Mutating an antibody Fv against a nucleotidyl transferase domain protein

The target is a polymerase nucleotidyl transferase domain-containing protein, or one domain of it: MERIAYFKSPERFVREMKEHIYKVVKEFEIYIFGSAVRGDYSPGLSDIDVAIVSDEFKDRDKKLQVYDLLFEKYFHTPFEFHILTKRQWEFYRRFIGDDLVKV

The starting Fv is: VH: QVQLVQSGAEVKKPGSSVKVSCKASGGNFELAYHHWVRQAPGQGLEWIGRIIVFEDDINYNQKFKGRATITADKSTSTAYMELSSLRSEDTAVYYCARRHILDRENILYWGQGTLVTVSS VL: QIQLTQSPSSLSASVGDRVTITCSASSSVKSVYWYQQKPGKAPKAWIYYASKLASGVPSRFSGSGSGTDYTLTISSLQPEDFATYYCQQRNFRSLTFGGGTKVEIK

Here is the predicted structure of the unmutated complex.
Amino acid sequence: MERIAYFKSPERFVREMKEHIYKVVKEFEIYIFGSAVRGDYSPGLSDIDVAIVSDEFKDRDKKLQVYDLLFEKYFHTPFEFHILTKRQWEFYRRFIGDDLVKV
Amino acid sequence: QVQLVQSGAEVKKPGSSVKVSCKASGGNFELAYHHWVRQAPGQGLEWIGRIIVFEDDINYNQKFKGRATITADKSTSTAYMELSSLRSEDTAVYYCARRHILDRENILYWGQGTLVTVSS
Amino acid sequence: QIQLTQSPSSLSASVGDRVTITCSASSSVKSVYWYQQKPGKAPKAWIYYASKLASGVPSRFSGSGSGTDYTLTISSLQPEDFATYYCQQRNFRSLTFGGGTKVEIK
């Protein structure tokens, strides 16, 4: 898969991720943020930041299960994953501002 | 600019522990990956583990699980790495290295290194 | 766990020579970063995301590659380029370093 394909339509891949994550986490939100949303990315240089948000991640074992799942399928892609509680996501939002898309 | 200043050289006996500190200035201490890497004399770089302070997210190289403990103190902007049950093979320069979570360039910035010598 | 193999482990070349260092990953990786380390000093970021030069890096350096195979090239070797060069890959969990390539100037 060419890197540009990930940047042109990242939401498609994130929807696929949701299907895998639902097997482990009952309730979560998922967001794309940063340069991929702003449009100031370089396909050869940038990451696509993805936040997976649920209070189920207060359980460290659950967090690790999602890390393992995402690593297995996406470790070679431009995606950078952030597995967060709602409180942690609120703190992130202060720095991200409006440069995000809920998927 | 991020600066990382590490604690001084240490000489330790086998079986003991060492705790190396890495004080960060500049940038956001909590929104960063804080890595620990070591280099034995004449050898390459070996990753020990890292912490993301804000996420309280710690991951270790499997080789060091059970011996290495990585922690952070937000109030002093200082990361720590403790290695227990020291052996002569643990003689190395220990580096902290840092990148910001949201940094577009994704480049590691390195501390000056801490020589730990393990000898009888 | 991803393994990175650098080649050669060392080389000797003359000022002005073209030098190429390779880094091969055991499976496809996101990208590769290159570090320069001089004796007694911490590594310095040199090339990121396979091909982007870090600030202050001379234009005689270049990087390329994708998937499993990456290169660092010095188009005209200079005396200050004496160093060990490490490739590194990262993912959201961990880092892996290559074994290093020591460049010596004749």

The site includes an acidic patch (Asp47, Asp49, Glu80), a loop around His76, and two aromatic surfaces, Tyr67 with Phe71 and Phe91 with Tyr92. Antibody residues are marked VH or VL, unmarked residues are the target's, and numbering runs sequentially along each chain. All structures, and all effects on binding, are computed rather than measured. Each mutant is built on and compared with the current lead, initially the starting Fv.

The short version for VL K30S with VL F92W: no predicted change in binding. VL Ser30 gives up the lysine's salt bridges to Asp47 and Glu80 but makes a backbone hydrogen bond with His76. VL Trp92 keeps the packing against Tyr67, Leu70, Phe71 and Phe81 and adds Glu80. Gains and losses may cancel, and the pair is not kept.

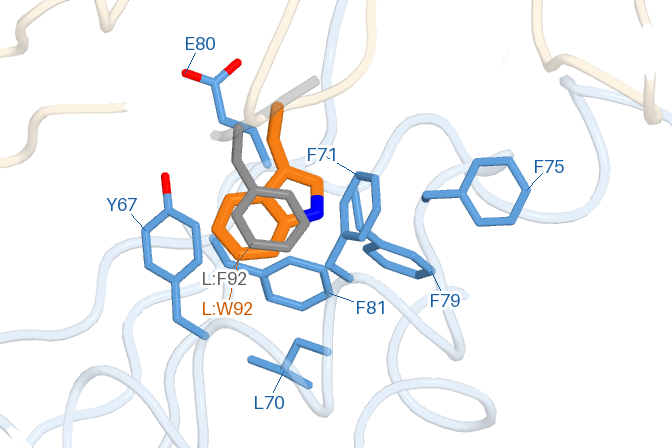
VL F92W near Tyr67, Phe71 and Phe81, with the old side chain gray, the new one orange and target residues blue. Here and below, any dashes link polar atoms that lie close in one sampled model; the text counts only contacts that most of the models share.

Carrying VL N91S and VL F92D, the Fv is predicted to be a weaker binder than the current lead. Both original residues rest against Phe71. The mutant cannot be placed reliably, so its contacts are unknown, though burying a carboxylate among hydrophobic side chains would plausibly be costly.

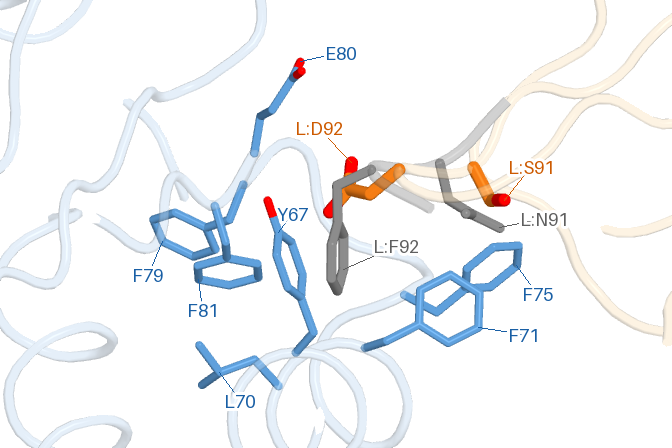
VL F92D and VL N91S near Tyr67, Leu70, Phe71 and Phe81.

For VL S28N, the predicted call is no effect on binding. The serine only grazes Phe75 and His76, and the asparagine only His76, suggesting that this position contributes little. The serine stays.

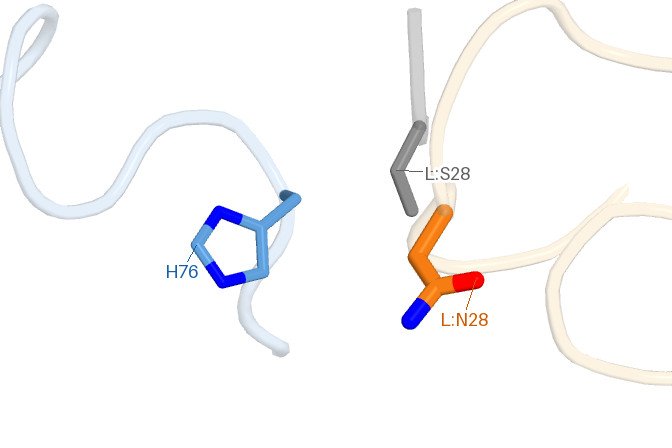
VL S28N beside His76.

VH R104Q with VL K30S is expected to improve binding. VH Arg104 forms a salt bridge with Asp40 but sits near Arg38. The neutral glutamine instead hydrogen-bonds to Ser35 and may relieve that repulsion. VL Ser30 again sacrifices two salt bridges, while adding hydrogen bonds to Arg3 and the His76 backbone. Neither mutation is tested alone, so the credit belongs to the pair, and both enter the current lead.

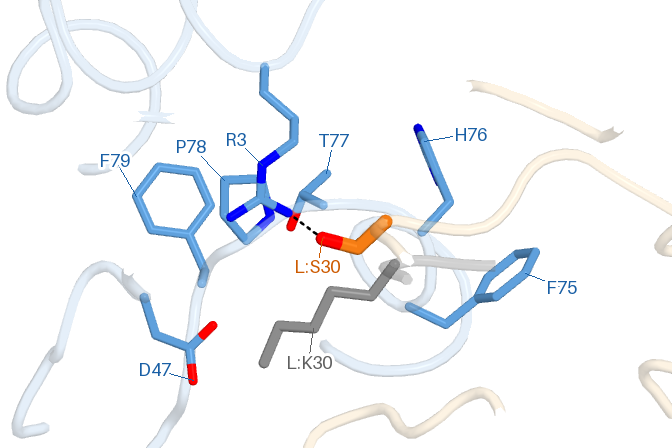
VL K30S near Arg3, Asp47, His76 and Thr77.

VL K52W leaves the predicted hold on the target looser. The lysine lies against Leu45, whereas the tryptophan meets Gly44. A glycine may offer the large ring too little surface to make up for the lost leucine contact.

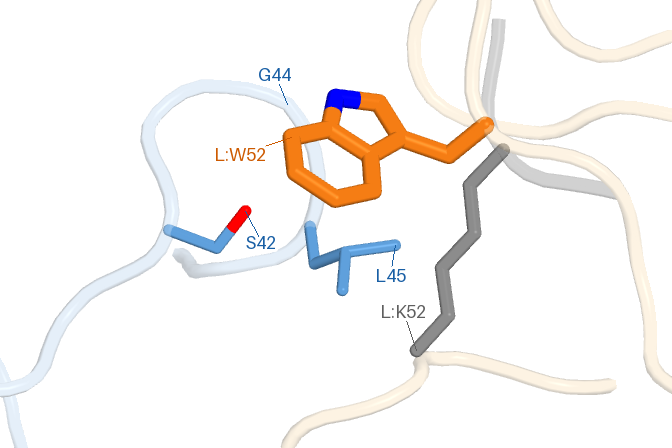
VL K52W beside Gly44 and Leu45.

On this prediction, VH H100P with VL S30G would make binding weaker. VH position 100 makes no lasting target contact with either residue, although proline could reshape CDR-H3. VL Gly30 loses the serine's hydrogen bonds to Arg3 and His76 and its contact with Thr77. Either mutation could be responsible.

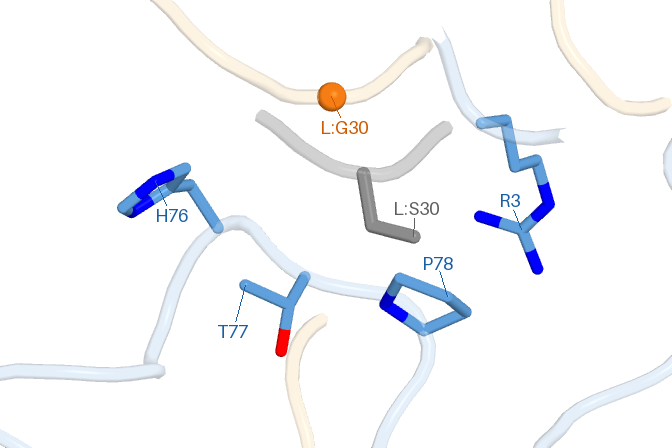
VL S30G near Arg3, His76 and Thr77.

For VH D57G, the expected result is unchanged binding. Glycine removes the aspartate's hydrogen bond and packing with Tyr67, while neighboring VH Asp56 gains a hydrogen bond to Gln88. The lost contacts seem dispensable or compensated, and the current lead stands.

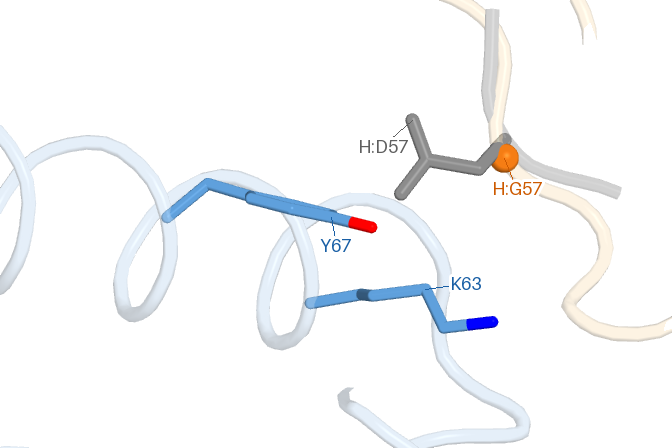
VH D57G beside Lys63 and Tyr67.

With VL S30I and VL R93Q, the Fv is predicted to be a weaker binder than the current lead. VL Ile30 lies against His76, Thr77 and Pro78 but makes none of the serine's hydrogen bonds. VL Gln93 keeps contact with Phe71, losing the arginine's salt bridge to Asp68 and its packing against Tyr67. Both remove polar interactions, so either may carry the cost.

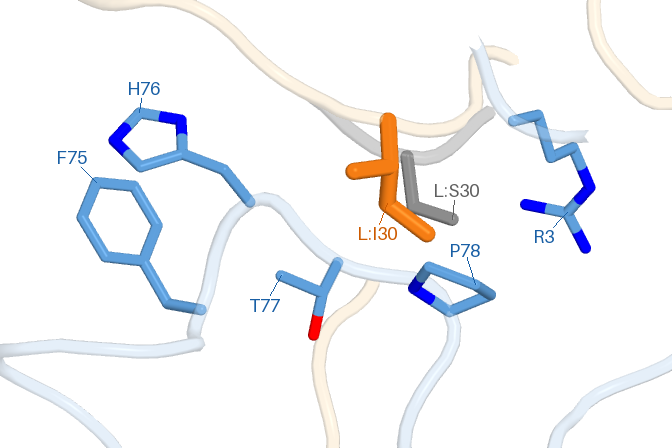
VL S30I near Arg3, His76, Thr77 and Pro78.

The predicted call on VH N106K is enhanced binding. The asparagine hydrogen-bonds to Asp47, while the longer lysine runs alongside that residue and forms salt bridges with Asp49 and Glu80. A flexible, positive side chain appears well matched to this acidic patch, and the mutation joins the current lead.

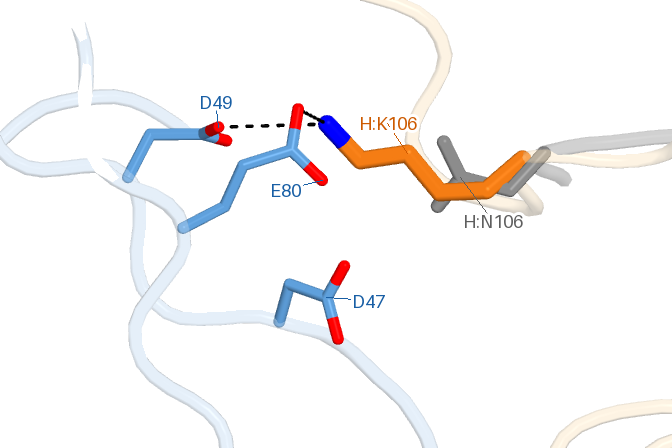
VH N106K among Asp47, Asp49 and Glu80.

VL S30G with VL Y49K is expected to weaken binding. Glycine again loses the serine's hydrogen bonds. VL Tyr49 covers Leu45, Ser46 and Asp47 and hydrogen-bonds to the last, whereas the lysine touches only Leu45. Here the added positive charge finds no salt bridge, although the two mutations' effects cannot be separated.

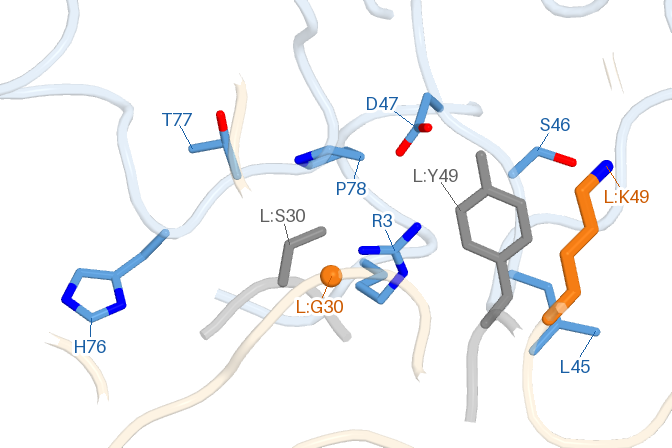
VL Y49K and VL S30G near Arg3, Leu45, Asp47 and His76.

VL S30L loosens the modelled grip on the target. Leucine contacts Arg3, Thr77 and Pro78, but the serine's hydrogen bonds to Arg3, His76 and Thr77 disappear. This single mutation suggests that hydrophobic bulk is a poor substitute for a small polar residue that lets the two backbones pair.

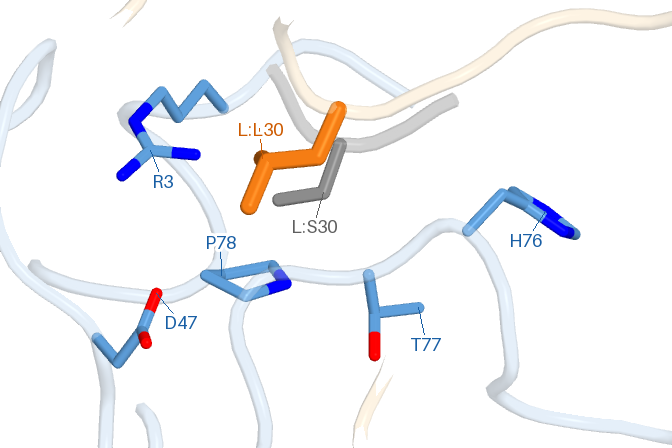
VL S30L near Arg3, Thr77 and Pro78.

By this prediction, VH E55W would make binding weaker. Tryptophan keeps the glutamate's packing against Leu84 and Tyr92 and a hydrogen bond to Tyr92, and also reaches His82. These local contacts do not explain the result, though losses elsewhere, including a hydrogen bond from VL Ser30 to Arg3, may reflect a shifted fit.

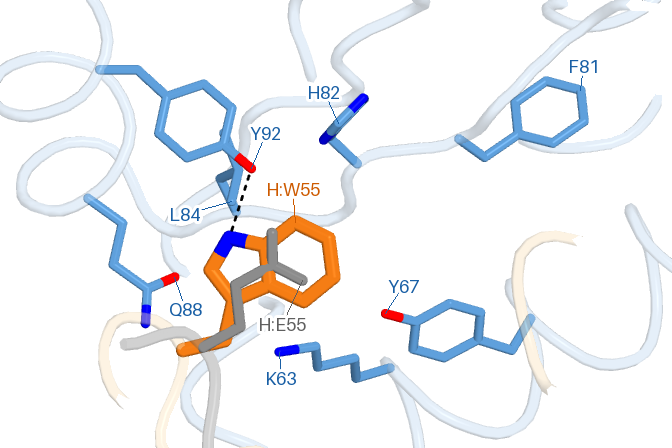
VH E55W near His82, Leu84 and Tyr92.

The short version for VH F54N: better predicted binding. Asparagine preserves the phenylalanine's packing against Gln88, Phe91 and Tyr92 and adds hydrogen bonds with Gln88. Next door, VH Glu55 gains hydrogen bonds to His82 and Gln88. The smaller polar residue may let CDR-H2 settle more snugly, and it is carried into the current lead.

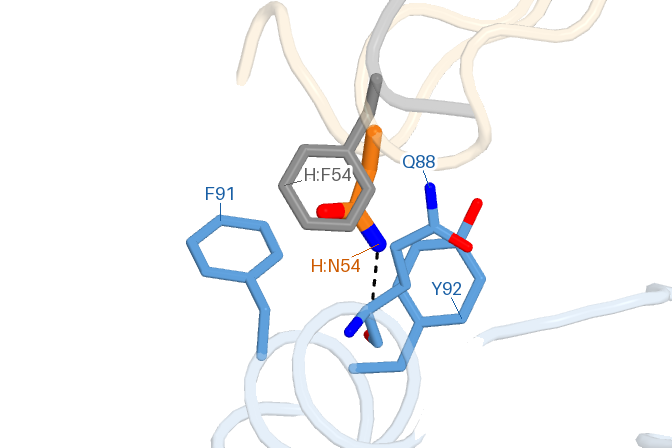
VH F54N beside Gln88, Phe91 and Tyr92.

Carrying VL S28D and VL N91F, the Fv is expected to be a weaker binder. VL position 28 still only brushes the target, while VL Phe91 adds Phe75 to the existing Phe71 contact. However, VL Arg93 loses Phe71, and VH Ile101 loses Phe33 and His82. Crowding by the ring is possible, but so is a penalty from the new charge.

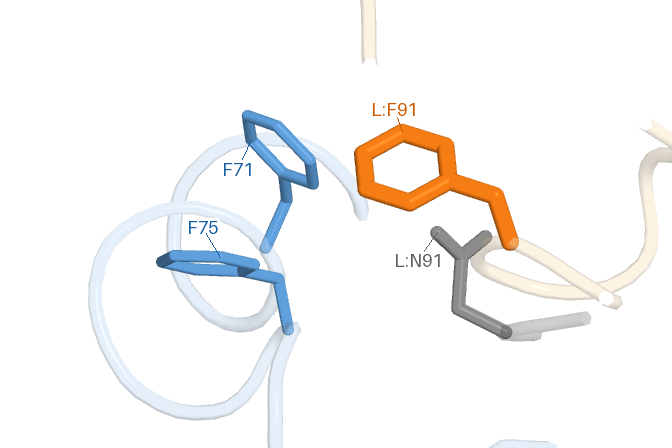
VL N91F beside Phe71 and Phe75.

For VH E55L with VL F92R, the predicted call is greatly reduced binding. Leucine cannot make the glutamate's hydrogen bonds to His82 and Tyr92, and VH Asn54 loses its hold on Gln88. VL Arg92 gains a salt bridge to Asp68 but gives up packing against Leu70, Glu80 and Phe81. Disturbing two regions at once may account for the large drop.

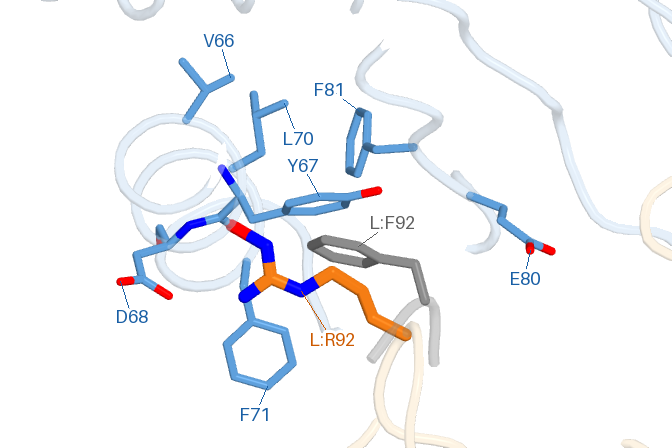
VL F92R near Tyr67, Asp68, Leu70, Phe71 and Phe81.

VH D57F is expected to leave binding as it is. The ring keeps the Tyr67 contact and adds Lys63 and Leu64, while elsewhere VL Arg90 loses its salt bridge to Glu80. Since glycine also makes little difference here, this position appears tolerant. The aspartate stays.

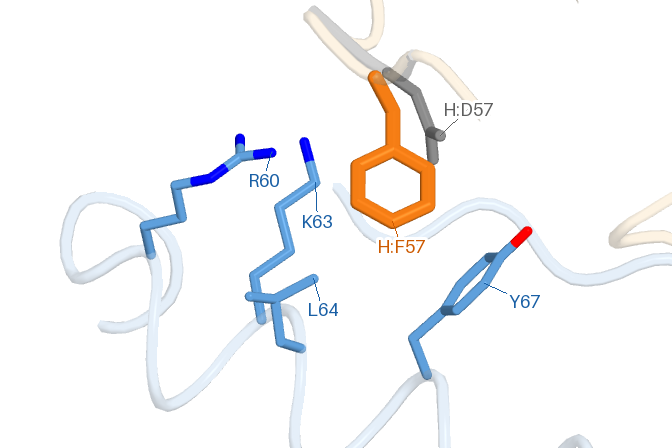
VH D57F near Lys63, Leu64 and Tyr67.

The best design overall carries VH F54N, VH R104Q, VH N106K and VL K30S, and is predicted to bind far better than the start: VH: QVQLVQSGAEVKKPGSSVKVSCKASGGNFELAYHHWVRQAPGQGLEWIGRIIVNEDDINYNQKFKGRATITADKSTSTAYMELSSLRSEDTAVYYCARRHILDQEKILYWGQGTLVTVSS VL: QIQLTQSPSSLSASVGDRVTITCSASSSVSSVYWYQQKPGKAPKAWIYYASKLASGVPSRFSGSGSGTDYTLTISSLQPEDFATYYCQQRNFRSLTFGGGTKVEIK

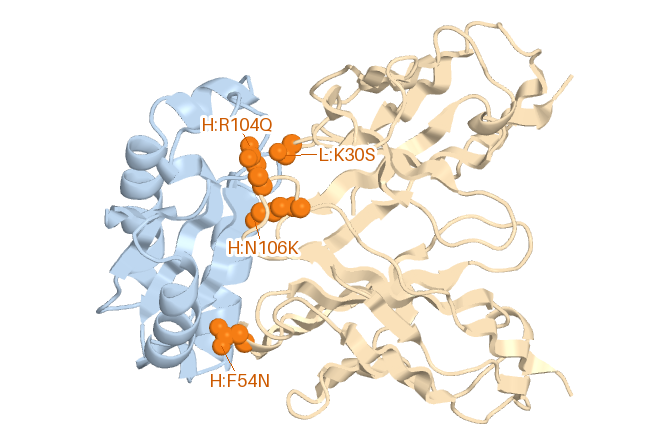
The whole final complex, with the target pale blue, the Fv pale orange and side chains that differ from the start as orange spheres.

The predictions favor positive side chains that reach the acidic patch, namely VH Lys106 alongside VH Arg99 and VL Arg90. They favor hydrogen-bonding residues at VH Asn54 and VH Glu55, facing His82, Gln88 and Tyr92, and a small polar serine at VL position 30 against the His76 loop. Less directly, paired mutations support an aromatic ring at VL position 92 by Tyr67 and Phe71, VL Tyr49 by Asp47, VL Arg93 by Asp68, and neutral VH Gln104 by Ser35. VH position 57 allows variety.

The changes to avoid, on these predictions, are tryptophan at VH position 55 or VL position 52, hydrophobic bulk at VL position 30, and probably glycine there or a charge at VL position 92. Against this target, well-placed hydrogen bonds and matched charges fare better in the models than added hydrophobic bulk.